The target is a tail assembly chaperone, with the sequence: MTARAHNPRPGVVLEIIRERETQHAVWGEQNHPAGTGPDVMLLGTLSRFSNLRDVAKVHTDIKAHAGKVTFADILVEEVFEALAEEDPAKLRAELIQVAAVAAQWAEAIDRAEAAR

Its binding site is mostly helical, mixes nonpolar and charged side chains, and takes in a short loop. The binder is an antibody Fv whose starting sequences are: VH: EVQLLESGGGLVQPGGSLRLSCAASGFISDLDMLSWVRQAPGKGLEWVSSIIDVLRSTYYADSVKGRFTISRDNSKNTLYLQMNSLRAEDTAVYYCARFKLNYKNPEKASVVWGQGTTVTVSS VL: QAVLTQPASLSASPGASASLTCTLRSGDSVEGLHIYWYQQKPGSPPQYLLRYISDSDKQQGSGVPSRFSGSKDASANAGILLISGLQSEDEADYYCMIWEEYDQVFGGGTKLTVL

Binder residues are marked HC (heavy chain) or LC (light chain) and numbered sequentially along each chain. All structures and binding outcomes here are computational estimates, and none has been measured. Each variant is built on and compared with the reference, the best design so far.

The first variant combines HC Leu31→His with LC Gly32→His. The CDR-H1 leucine rests on target Asp54 and Val58, while the CDR-L1 glycine grazes target Ala64, Ala66 and Gly67. Incorporating both is predicted to reduce affinity. No reliable complex emerges, so contacts cannot show which histidine is responsible.

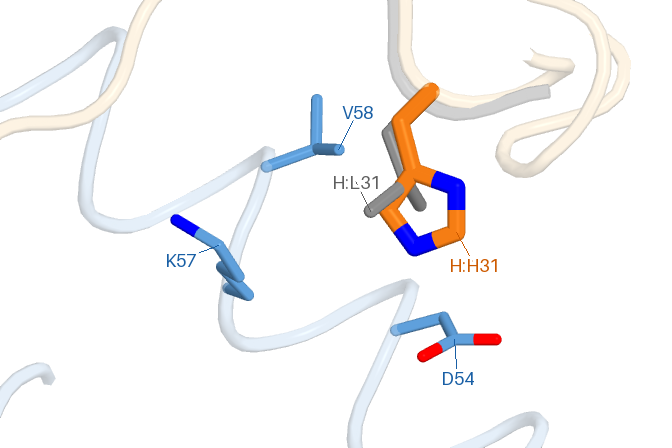
HC Leu31→His beside target Asp54, Lys57 and Val58, with the old side chain gray, the new one orange and target residues blue. Throughout, dashed lines are the polar contacts of just the one model drawn; the text goes by what most predictions agree on, which may be fewer bonds.

HC Leu55→Ile and HC Leu101→His alter a CDR-H2 contact with target Val55 and Val58 and a CDR-H3 contact with target Asp61, Ile62 and His65. Introduced together, they are a large setback for predicted binding. The binder's placement becomes uncertain. Histidine is the greater chemical departure, but neither substitution is isolated.

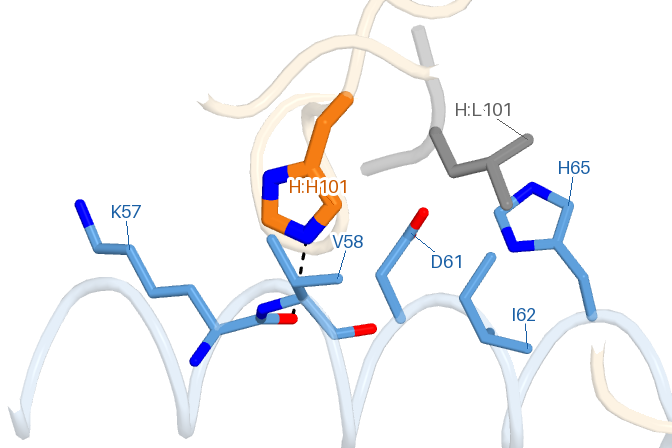
HC Leu101→His with target Lys57, Val58, Asp61, Ile62 and His65.

HC Val54→Asn and LC Leu33→Ser replace a valine lying against target Asp54 and Val58 and a leucine against target Ala66. The pair yields a much looser binder in the model. There is no dependable structure, although making two nonpolar contacts polar plausibly costs hydrophobic burial.

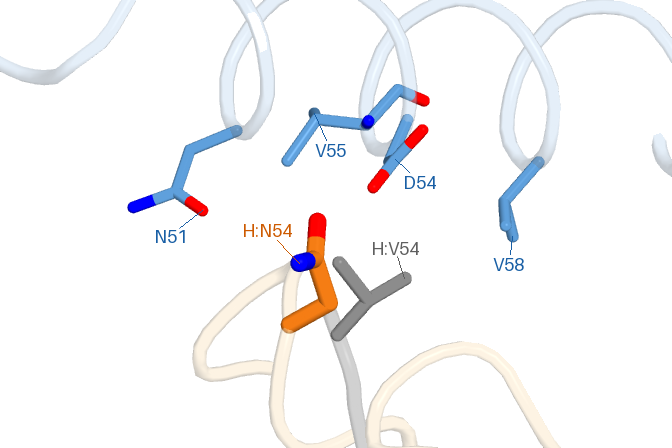
HC Val54→Asn with target Asn51, Asp54, Val55 and Val58.

HC Ile52→Asn changes another neighbour of target Val58, and the accompanying LC Glu101→Asp shortens a CDR-L3 residue that skims target Ile62, Ala66 and Lys68. If tested, this variant is expected to come out level with the reference. HC Asn52 nearly leaves target Val58, while LC Asp101 forms a salt bridge with target Lys68 and HC Val54 reaches target Val55. Loss and gain may cancel, and the variant is not kept.

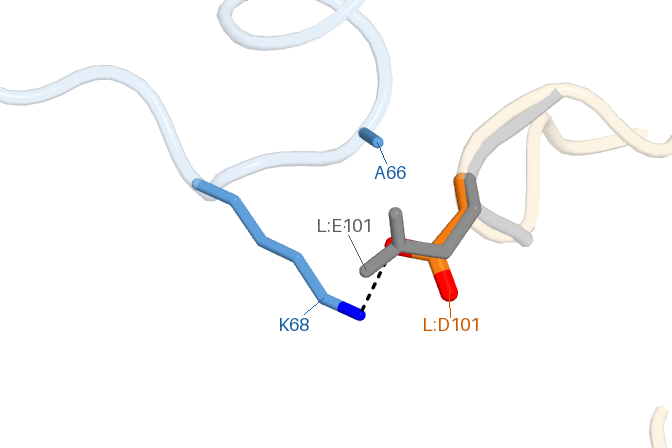
LC Glu101→Asp with target Ala66 and Lys68.

HC Leu101→Phe enlarges the side chain lying on target Asp61, Ile62 and His65. The computed verdict is an equivalent binder, so leucine stays. Phenylalanine meets the same residues, suggesting that a ring fits here but adds little.

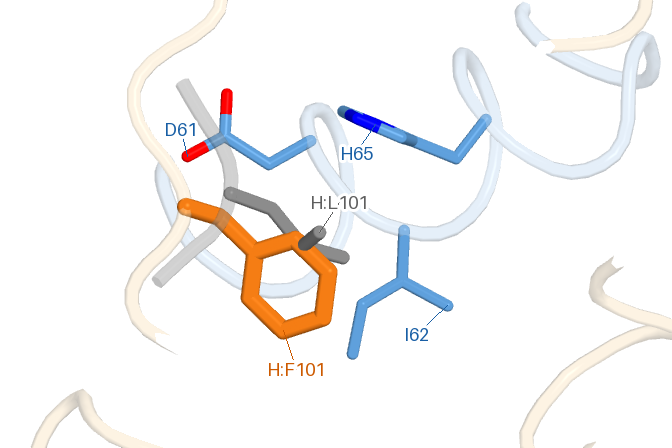
HC Leu101→Phe with target Asp61, Ile62 and His65.

HC Tyr103→Lys is paired with LC Leu33→Ile, at the contact with target Ala66. The tyrosine covers target Thr60, Asp61 and Ala64, with a hydrogen bond to target Glu77 and a backbone one to target Asp61. The prediction is an impaired binder. Its pose is unresolved, so lost aromatic packing is only one possible cause.

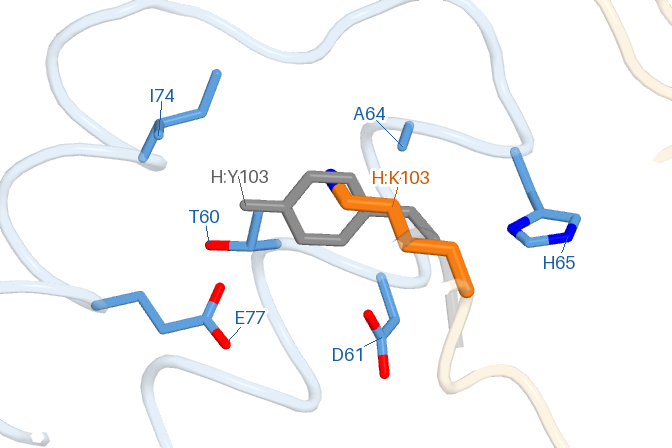
HC Tyr103→Lys, laid onto the reference pose, with target Thr60, Asp61, Ala64, His65, Ile74 and Glu77.

HC Asn102→Asp charges a residue hydrogen-bonded to target Lys57, while LC Leu33→Ala trims the leucine on target Ala66. Incorporating them is not expected to alter affinity appreciably. The aspartate forms a salt bridge with target Lys57 but approaches the like charge of target Asp61. The alanine only brushes target His65, and LC Gly32 gains a backbone hydrogen bond with target Gly67. These effects may balance, and the starting design remains the reference.

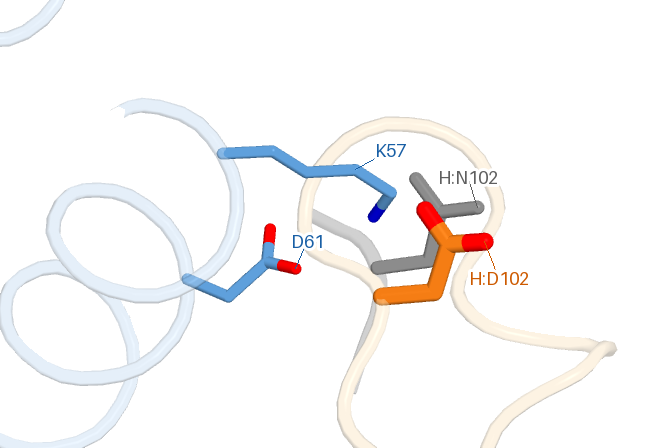
HC Asn102→Asp with target Lys57 and Asp61.

HC Ala109→Glu lengthens a CDR-H3 residue that has no consistent contact with the target. Introduced alone, it is a large improvement for predicted binding and gives the new reference. Glutamate hydrogen-bonds to target His65, probably supplying a polar partner that alanine cannot. Target Lys57 also trades its hydrogen bond with HC Asn102 for one with the backbone of HC Leu101.

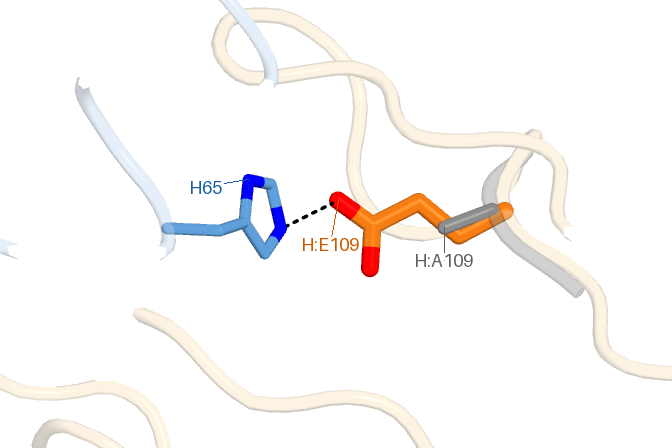
HC Ala109→Glu with target His65.

HC Tyr103→Arg is next combined with LC Glu101→Asp. In this reference the tyrosine lies on target Asp61 and Ala64, with a backbone bond to the former, and the glutamate only skims target Ile62, Ala66 and Lys68. The pair yields a tighter predicted binder, and both substitutions are carried forward. Arginine keeps the backbone bond, runs along target Thr60, Ala64 and Ile74, and forms salt bridges with target Glu77 and Glu78. Aspartate pairs with target Lys68. Better charge matching is the likely reason.

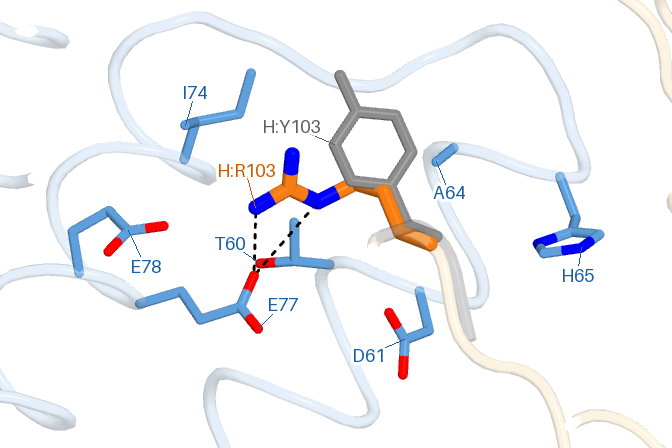
HC Tyr103→Arg with target Thr60, Asp61, Ala64, His65, Ile74, Glu77 and Glu78.

HC Arg103→Tyr and HC Glu109→Gln remove the charges facing those target glutamates and target His65, respectively. The predicted binding outlook is negative. Tyrosine hydrogen-bonds to target Glu77 and glutamine to target His65, but the arginine's salt bridges are gone. Charge therefore seems to matter at one or both positions.

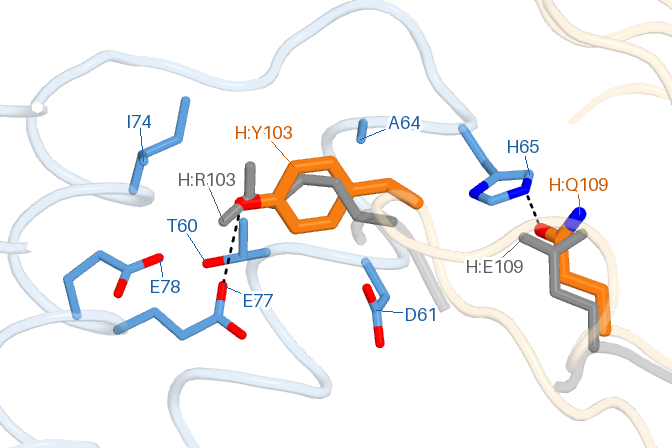
HC Arg103→Tyr and HC Glu109→Gln with target Thr60, Asp61, Ala64, His65, Ile74, Glu77 and Glu78.

LC His34→Ala shrinks a CDR-L1 residue set against target His65. This variant is expected to come out ahead of the reference, and it takes its place. Alanine still touches target His65 and adds a hydrogen bond between their backbones, perhaps because the smaller side chain lets the main chains approach.

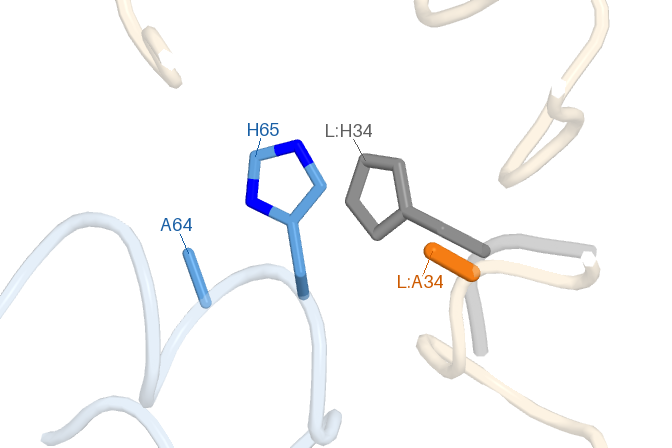
LC His34→Ala with target Ala64 and His65.

HC Leu101→Ser and HC Asn102→His replace the leucine on target Asp61, Ile62 and His65 and an asparagine now only lightly touching target Lys57, Asp61 and His65. The computed verdict is an impaired binder. Serine makes a backbone hydrogen bond to target Lys57, and histidine leans on that lysine. LC Tyr36 and LC Arg51 stop packing against target His65, though the tyrosine now hydrogen-bonds to it. HC Arg103 gains contact with target Asp61 and LC Trp99 with target Ile62, apparently too little to replace the lost packing.

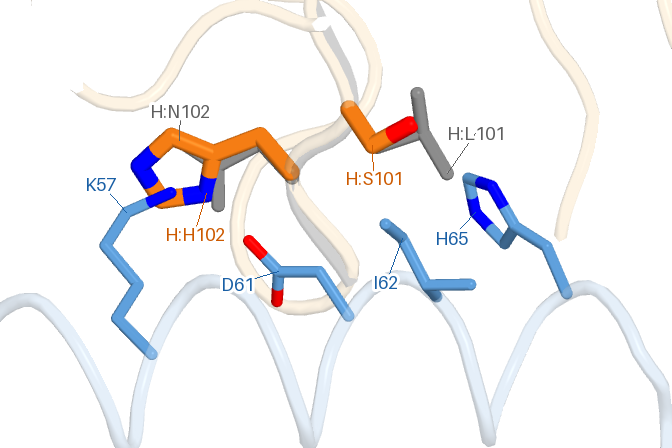
HC Leu101→Ser and HC Asn102→His with target Lys57, Asp61, Ile62 and His65.

LC Asp101→Gly removes the side chain paired with target Lys68. Incorporating it is predicted to leave affinity about the same, and aspartate is retained. Glycine merely grazes target Ile62 and Ala66, which suggests that the salt bridge contributes little.

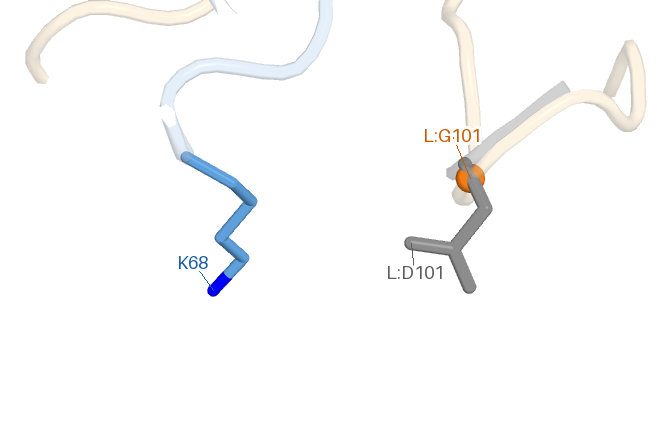
LC Asp101→Gly with target Lys68.

HC Asn102→Val alters the residue in light contact with target Lys57, Asp61 and His65. On its own, it is a large setback for modelled binding. No trustworthy pose results, and the asparagine's sparse contacts do not explain the loss. A β-branched side chain may disturb the shape of CDR-H3, which the similarly shaped asparagine and aspartate both allow.

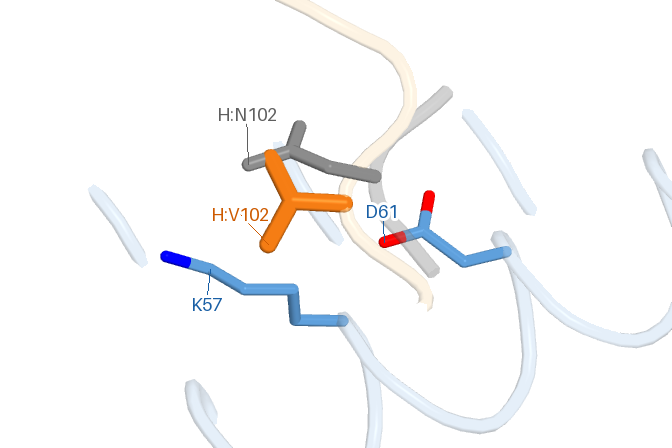
HC Asn102→Val with target Lys57 and Asp61.

LC Trp99→Phe reduces the CDR-L3 ring that covers target His65 and Ala66. It yields a binder computed to be equivalent to the reference, and is not adopted. Phenylalanine keeps only the alanine contact, so this position's contact with target His65 appears dispensable.

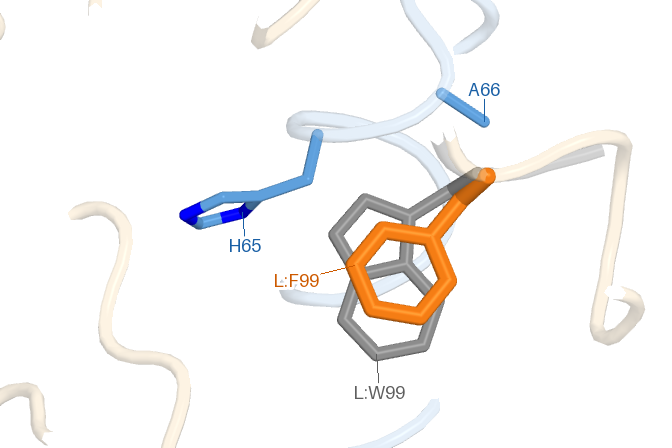
LC Trp99→Phe with target His65 and Ala66.

HC Leu31→Lys puts a charge where leucine rests on target Asp54 and Val58. The predicted binding outlook is strongly negative. Lysine keeps both contacts and adds a salt bridge to target Asp54, while HC Arg103 loses its bridge to target Glu78. These changes hardly account for so large a drop; the cost of partly burying a charge may contribute.

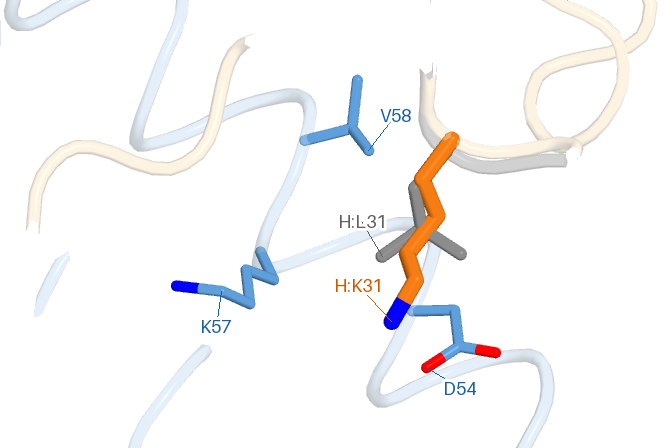
HC Leu31→Lys with target Asp54, Lys57 and Val58.

HC Leu101→Tyr and HC Arg103→Phe replace the leucine on target Asp61, Ile62 and His65 and the arginine paired with target Glu77 and Glu78. If tested, the variant is expected to fall behind the reference. Tyrosine lies on target Val58, Asp61 and Ile62, leaving target His65, and HC Asn102 regains its hydrogen bond to target Lys57. Phenylalanine keeps the backbone bond and touches target Asp61, Ala64 and Ile74. It cannot form salt bridges, a probable cost, though the substitutions are not separated.

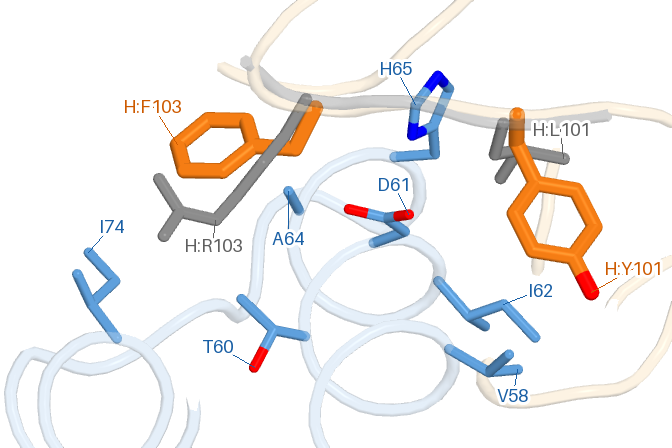
HC Arg103→Phe and HC Leu101→Tyr with target Val58, Thr60, Asp61, Ile62, Ala64, His65 and Ile74.

The best design overall carries HC Tyr103→Arg, HC Ala109→Glu, LC His34→Ala and LC Glu101→Asp. Its interface is modelled with confidence, and its predicted binding is far better than that of the start. Its sequences are: VH: EVQLLESGGGLVQPGGSLRLSCAASGFISDLDMLSWVRQAPGKGLEWVSSIIDVLRSTYYADSVKGRFTISRDNSKNTLYLQMNSLRAEDTAVYYCARFKLNRKNPEKESVVWGQGTTVTVSS VL: QAVLTQPASLSASPGASASLTCTLRSGDSVEGLAIYWYQQKPGSPPQYLLRYISDSDKQQGSGVPSRFSGSKDASANAGILLISGLQSEDEADYYCMIWEDYDQVFGGGTKLTVL

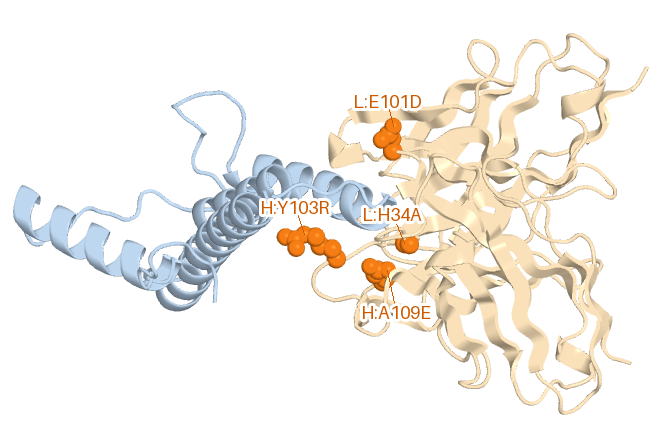
The final complex, with the target pale blue, the binder pale orange and side chains that differ from the start as orange spheres.

The predictions favor a binder that covers target Val58 and its neighbours with nonpolar side chains at HC 31, 52, 54 and 55, and target Ile62 with leucine or phenylalanine at HC 101. Around target His65 they favor glutamate at HC 109 and a small residue, alanine, at LC 34. Target Glu77, Glu78 and Glu81 are best met by the positive charges of HC Arg103 and HC Lys104, although lysine at HC 103 fares poorly in its one, paired, variant. LC 99 tolerates a smaller ring, and LC 101 the loss of its charge. The changes to avoid are lysine at HC 31, valine at HC 102 and, on the weaker evidence of paired substitutions, polar replacements at HC 31, 54 and 101.